The binder covered a largely helical patch of SdhE, an FAD assembly factor from Gammaproteobacteria. One part of this surface carried a tryptophan among several arginines, and the other was rich in aspartates.

Target sequence: MSNIDGRLRWRCRRGTRELDLILGSFLESSYGGLDARQQGLFDRLLDCEDDRLQDWLLGEVEPDDAGLAEIVAIIRRTR

Starting antibody Fv: VH: DVQLQESGPGLVKPSQSLSLTCSVTGYSITSIGMYNWIRQFPGNKLEWMGYIHEDGDTDYNPSLKNRVSITRDTSKNQFFLKLNSVTAEDTARYYCTREYRNDDYWGQGTLVTVSA VL: DIVMTQSQKFMSTSVGDRVSITCKASQNVGFLLAWYQQKPGQSPKLLIYSASRRHTGVPDRFTGSGSGTDFTLTINNMKSEDLADYFCQQLKNSPYTFGAGTKLELK

Modelled complex:
């Protein structure tokens, strides 16, 4: 049984296989281990458009925002 | 164009079930979204009752003690609220809503009175 | 359940004023906080999502701030059409609870 909130799980579903796998895997394996600030950074990342998420999580583009760069780096380490 | 409209009986007797329909136009309920029921009591307090996702998955407010179910009929582009064993405390204006990322749509709400 | 507290039920204000409405969460909700405006006879309308992001069409005199447990909705240059009830809602954990609301009234 996951303690992951249903709305959060739903927000991780972006409709492409690659993003769904990366975000879903991170959510199930790592999100619960984040502190409150890092969880907030992840929540903010999910507000971003899919093309930016693809560039950051599937490509090698770094976010300009330092907070987003931090959470992206964490996600990349777990894929 | 996206519109949500609640419909159903305005008066329900205690111990019976309340059944409401949300009719959606301008958008398919099979499209990505979180489809909610929210009610507003006399005195303006708002309560989230539950949702159904575009894939049929649901979650409910545990304060409703398993009295609530949310279902859908995709062929009619409608989703439904059923609330069992109602009491006067369930008297409220019931809204259906759709959330899609940062967008939010609300129906106009329908008043349901629970009275003998 | 996460309890959302809006400590002021009523606030008296005047056109042109700067008004701040507060909302406190009983647990950390990060940035997952929305503000709604509700005028008499209407459904709630989303003003602010993710604590500080204005919904489409919302005038820039409305600003949201805060994170974690303490949140503020600020209306700069108050206008008569801004007289309404204002509600916060946390979206961090189910059930997604609302504050009890703050009603803005003219002095």

All structures and outcomes here were computed, and none was measured. Numbering runs sequentially along each chain, without an antibody scheme. Binder residues are marked VH or VL, and unmarked residues belong to SdhE. Each variant was built on and compared with the best design so far, called the reference.

## Variant 1: VH Glu99Gln

VH Glu99, in CDR-H3, formed a salt bridge with SdhE Arg7. For the VH Glu99Gln variant, binding was expected to be far weaker than the reference's. No reliable bound arrangement emerged. Glutamine is nearly the same shape as glutamate, so the missing negative charge was the likely cause.

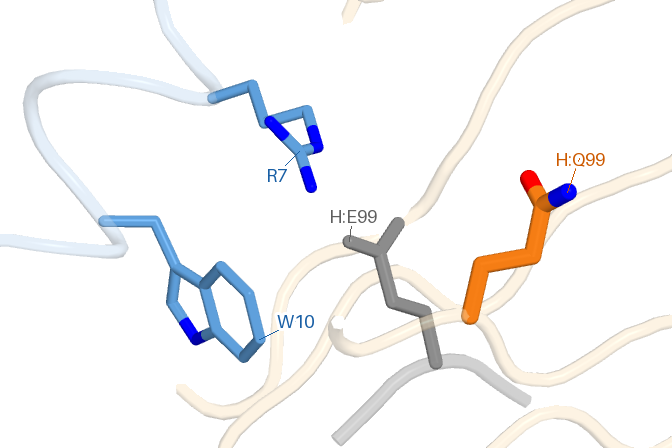
VH Glu99Gln overlaid on the reference pose by SdhE Arg7 and Trp10, with the old side chain gray, the new one orange and target residues blue. Only one of the repeated predictions is pictured each time, with dashes for its possible hydrogen bonds; a bond that most other predictions lack is treated as absent in the text.

## Variant 2: VH Gly33Phe + VH Met34Tyr + VL Leu32Lys + VL Asn93Ala

In CDR-H1, VH Gly33 grazed Trp10 and VH Met34 lay against Arg7 and Trp10. VL Leu32 rested on Asp43, while VL Asn93 just reached Asp5. In this variant, the predicted bond with the target was far weaker than in the reference. The complex was too uncertain to read. The aromatic rings may have crowded Trp10, but no substitution could be blamed individually.

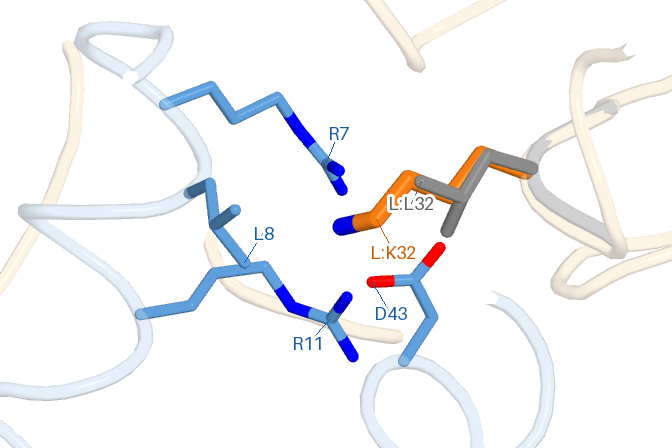
VL Leu32Lys overlaid on the reference pose, with SdhE Arg7, Leu8, Arg11 and Asp43.

## Variant 3: VH Arg101Trp

VH Arg101, in CDR-H3, paired with Asp50 while sitting near the similarly charged Arg14. With tryptophan there, computed affinity fell sharply. The Fv could not be placed with confidence. Any relief of repulsion was probably outweighed by the lost salt bridge or by the bulk of the ring.

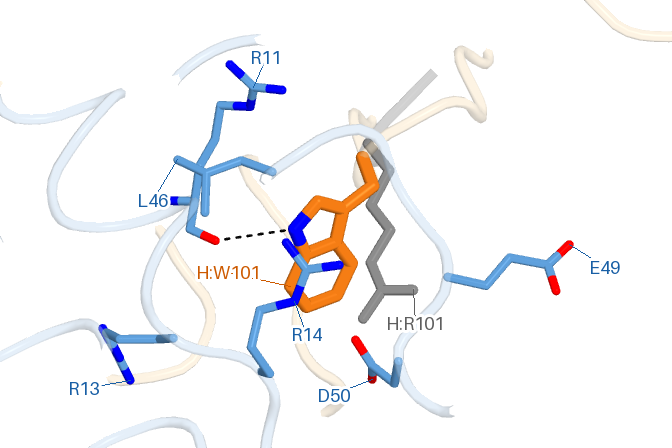
VH Arg101Trp among SdhE residues including Arg14, Glu49 and Asp50.

## Variant 4: VL Asn93Lys

VL Asn93, in CDR-L3, made only glancing contact with Asp5. Checked in silico, lysine looked like a wash, and it was not kept. It too only brushed Asp5, suggesting that an opposite charge nearby added little without forming a salt bridge.

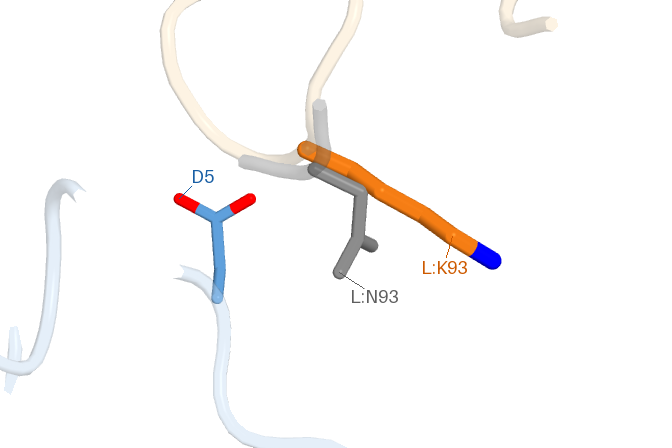
VL Asn93Lys beside SdhE Asp5.

## Variant 5: VH Ile32Pro + VH Gly33Pro + VH Glu54Phe + VL Ser50Asn

VH Ile32 leaned on Trp10, which VH Gly33 skimmed. VH Glu54, in CDR-H2, hydrogen-bonded to Trp10 and formed a salt bridge with Arg13, and VL Ser50, in CDR-L2, hydrogen-bonded to Asp47. Basically, this set pushed predicted binding steeply downward. It gave no dependable structure of the complex. Consecutive prolines could have distorted CDR-H1, and phenylalanine cannot form a salt bridge, but these effects were not separable.

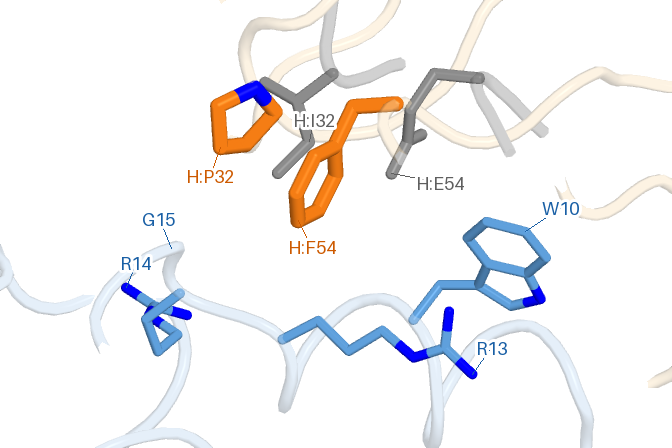
VH Glu54Phe and VH Ile32Pro with SdhE Trp10, Arg13, Arg14 and Gly15.

## Variant 6: VH Glu54Asp + VH Asp57Ser + VL Gly30Leu + VL His55Gln

Of the replaced residues, only VH Glu54 steadily touched the target, at Trp10 and Arg13. For this variant, expected binding was much weaker than the reference's. Its placement on SdhE was uncertain, and the old contacts did not readily explain so large a loss. An indirect effect on loop shape was one possibility.

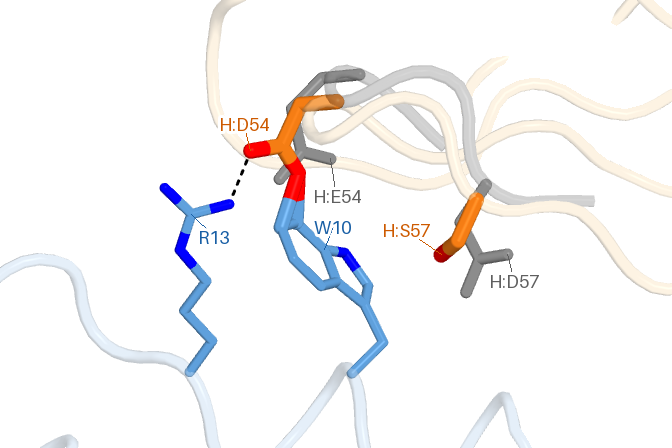
VH Glu54Asp and VH Asp57Ser with SdhE Trp10 and Arg13.

## Variant 7: VH Tyr51Gln + VH Glu99Met + VH Tyr100Leu + VL Lys92Ser

VH Tyr51 lightly touched Gly6 and Arg7, as VH Tyr100 did Trp10. VH Glu99 paired with Arg7, and VL Lys92 paired with Asp43 while hydrogen-bonding to Tyr31 and Gln39. In this variant, the modelled hold on the target was far weaker than in the reference. No trustworthy binding mode was found. Removing charged partners from both chains was a plausible reason, though each substitution's share was unknown.

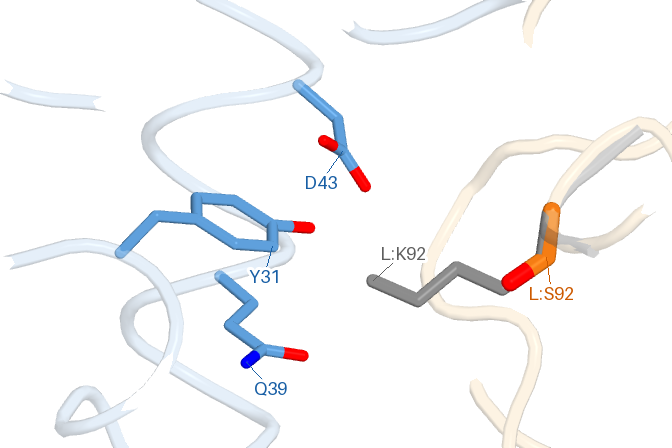
VL Lys92Ser overlaid on the reference pose, with SdhE Tyr31, Gln39 and Asp43.

## Variant 8: VH Gly33Asn

VH Gly33 sat at the edge of Trp10. Through asparagine at this position, predicted affinity rose, and the variant became the reference. The new residue still hardly touched Trp10, but VH Glu99 now packed against that ring and VH Asn102 hydrogen-bonded to the Asp47 backbone. The benefit seemed indirect, perhaps because replacing a flexible glycine settled the neighboring loops.

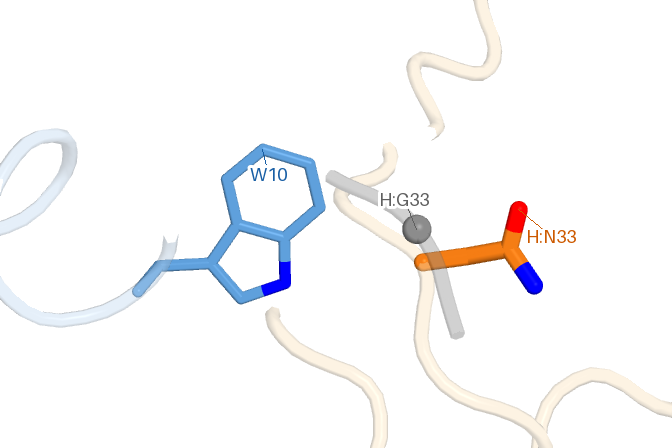
VH Gly33Asn beside SdhE Trp10.

## Variant 9: VH Ile32Leu

In the new reference, VH Ile32 lay against Arg14. On computation, leucine looked like an even trade, so isoleucine stayed. Leucine met the same arginine, as seemed reasonable for a hydrophobic side chain of equal size.

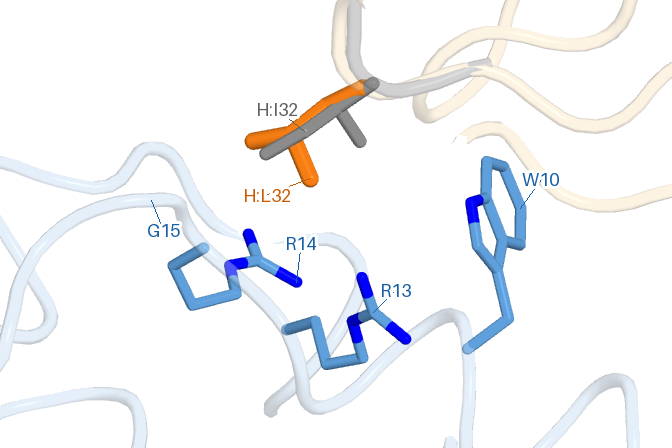
VH Ile32Leu with SdhE Trp10, Arg13, Arg14 and Gly15.

## Variant 10: VL Leu91Ile

VL Leu91, in CDR-L3, nestled against Arg7. Basically, isoleucine pushed modelled binding downward, and leucine was retained. The Arg7 contact survived and VL Ser50 even gained a backbone hydrogen bond with Arg44, so the contacts did not explain the decline. Branching closer to the backbone may have fitted less well.

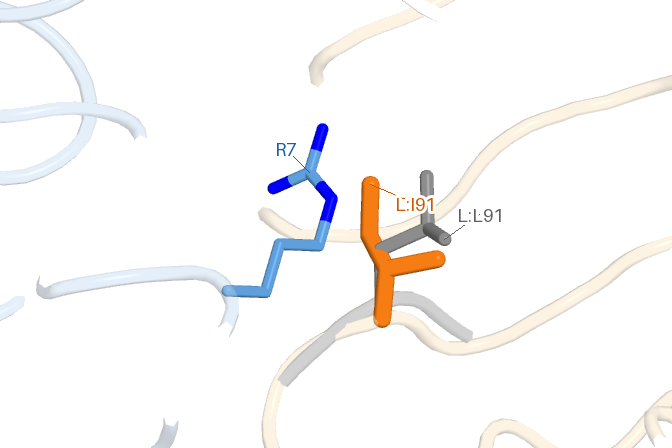
VL Leu91Ile beside SdhE Arg7.

## Variant 11: VH Glu54Asp

VH Glu54 engaged Trp10 and Arg13. With aspartate, binding was expected to be on par with that of the reference, which stayed unchanged. The shorter acid preserved both the hydrogen bond and the salt bridge. This suggested that variant 6 had suffered from its other substitutions or from the combination.

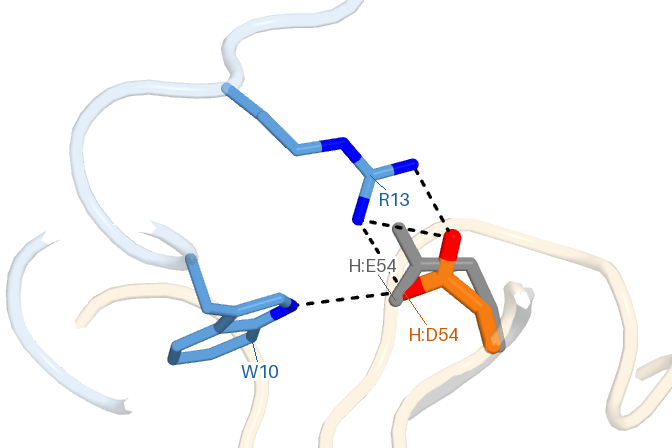
VH Glu54Asp with SdhE Trp10 and Arg13.

## Variant 12: VH Glu99Tyr

VH Glu99 paired with Arg7 and also rested on Trp10. In the tyrosine variant, the computed bond with SdhE was far weaker than in the reference. No convincing complex resulted. Bulk may have contributed, but tyrosine, glutamine and methionine all lacked the negative charge, making that the simplest shared explanation.

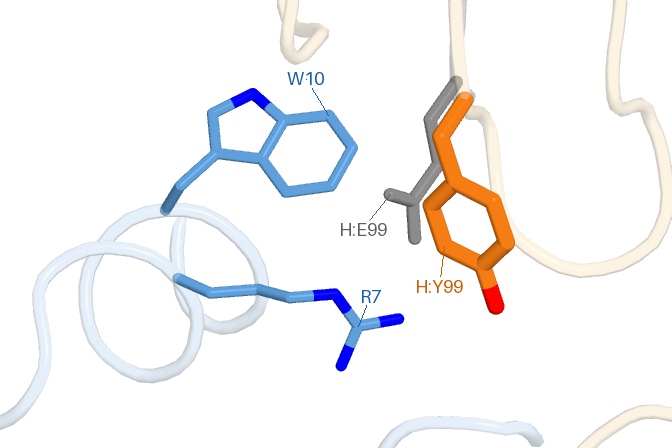
VH Glu99Tyr overlaid on the reference pose, with SdhE Arg7 and Trp10.

## Variant 13: VH Ile32Leu + VH Asn33Asp + VH Glu54Asp + VL Lys92Arg

VH Ile32 contacted Arg14, VH Asn33 grazed Trp10, VH Glu54 held Trp10 and Arg13, and VL Lys92 reached Tyr31, Gln39 and Asp43. With these substitutions, predicted affinity rose, and all four were carried forward.

VH Leu32 made a backbone hydrogen bond with Trp10 and lay along Arg13, Arg14 and Gly15. VH Asp33 only skimmed Trp10, VH Asp54 had no lasting contact, and VL Arg92 kept just the Gln39 hydrogen bond. A closer CDR-H1 fit or extra negative charge near the target's arginines may have helped. No single substitution earned the credit, and the two already tried alone had been neutral.

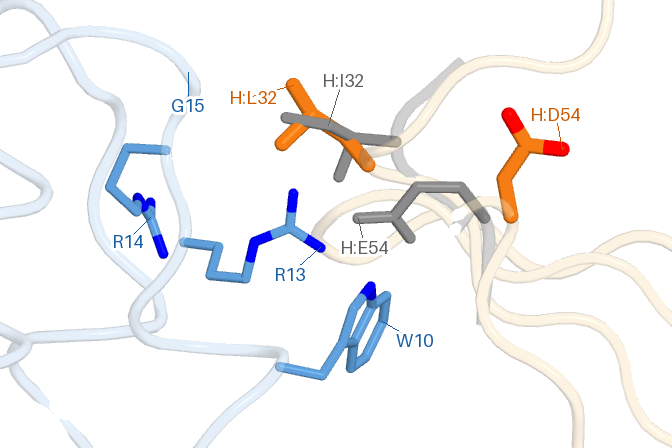
VH Ile32Leu and VH Glu54Asp with SdhE Trp10, Arg13, Arg14 and Gly15.

## Variant 14: VH Ser31Gly

VH Ser31, in CDR-H1, had no consistent target contact. Basically, glycine moved predicted binding nowhere, and it was not adopted. It brushed Trp10, and VH Asp54 and VH Asp55 gained packing on that ring while VH Glu99 lost it. Contacts seemed to have been redistributed without net benefit.

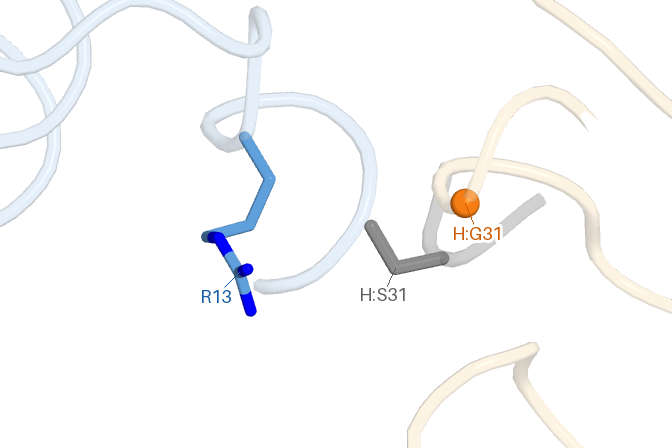
VH Ser31Gly with SdhE Arg13.

## Variant 15: VH His53Gln

VH His53, in CDR-H2, sat against Trp10. Checked in silico, glutamine looked like an upgrade, and it was kept. It preserved the Trp10 packing and added hydrogen bonds to Arg13 and the Gly6 backbone, although VH Leu32 lost touch with Gly15. A flexible amide that both donates and accepts hydrogen bonds probably suited this spot better than a rigid ring.

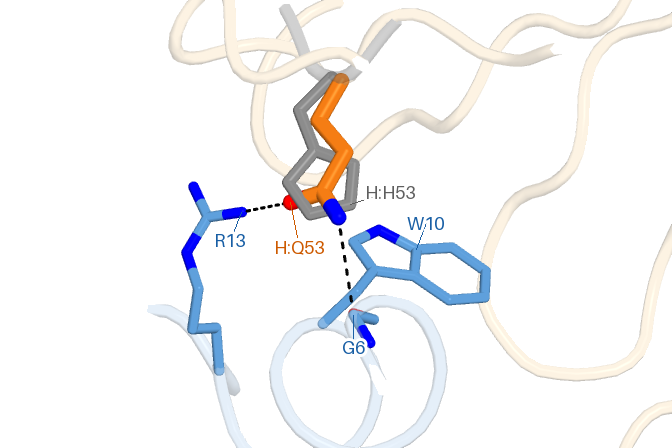
VH His53Gln with SdhE Gly6, Trp10 and Arg13.

## The resulting design

Variant 15 was the best overall, with predicted binding far stronger than the starting design's. It carried VH Ile32Leu + VH Gly33Asp + VH His53Gln + VH Glu54Asp + VL Lys92Arg.

Final sequence: VH: DVQLQESGPGLVKPSQSLSLTCSVTGYSITSLDMYNWIRQFPGNKLEWMGYIQDDGDTDYNPSLKNRVSITRDTSKNQFFLKLNSVTAEDTARYYCTREYRNDDYWGQGTLVTVSA VL: DIVMTQSQKFMSTSVGDRVSITCKASQNVGFLLAWYQQKPGQSPKLLIYSASRRHTGVPDRFTGSGSGTDFTLTINNMKSEDLADYFCQQLRNSPYTFGAGTKLELK

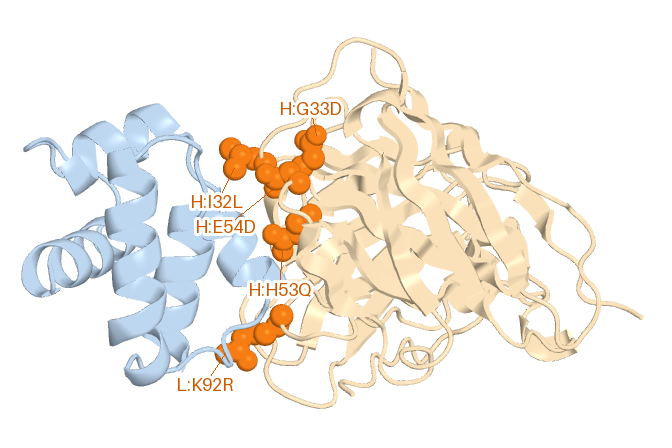
The whole final complex, with SdhE pale blue, the Fv pale orange and side chains that differ from the start as orange spheres.

The predictions favored matching charges in CDR-H3: glutamate at VH 99 for Arg7, and arginine at VH 101 for Asp50. Around Trp10, they favored glutamine at VH 53, a small polar residue over glycine at VH 33, and an aliphatic side chain at VH 32. Either acid served at VH 54, and in the final model both VH Asp54 and VH Asp55 paired with Arg13.

On the light chain, leucine was preferred to isoleucine at VL 91, against Arg7. VL Tyr96 engaged Asp5 and Arg7, VL Phe31 covered Gly40 and Arg44, VL Ser50 bonded to Asp47 and VL Arg92 to Gln39, though none of these positions was tested alone. The predictions argued most clearly against removing either of those CDR-H3 charges and, less certainly, against combinations that put prolines or large aromatics into CDR-H1.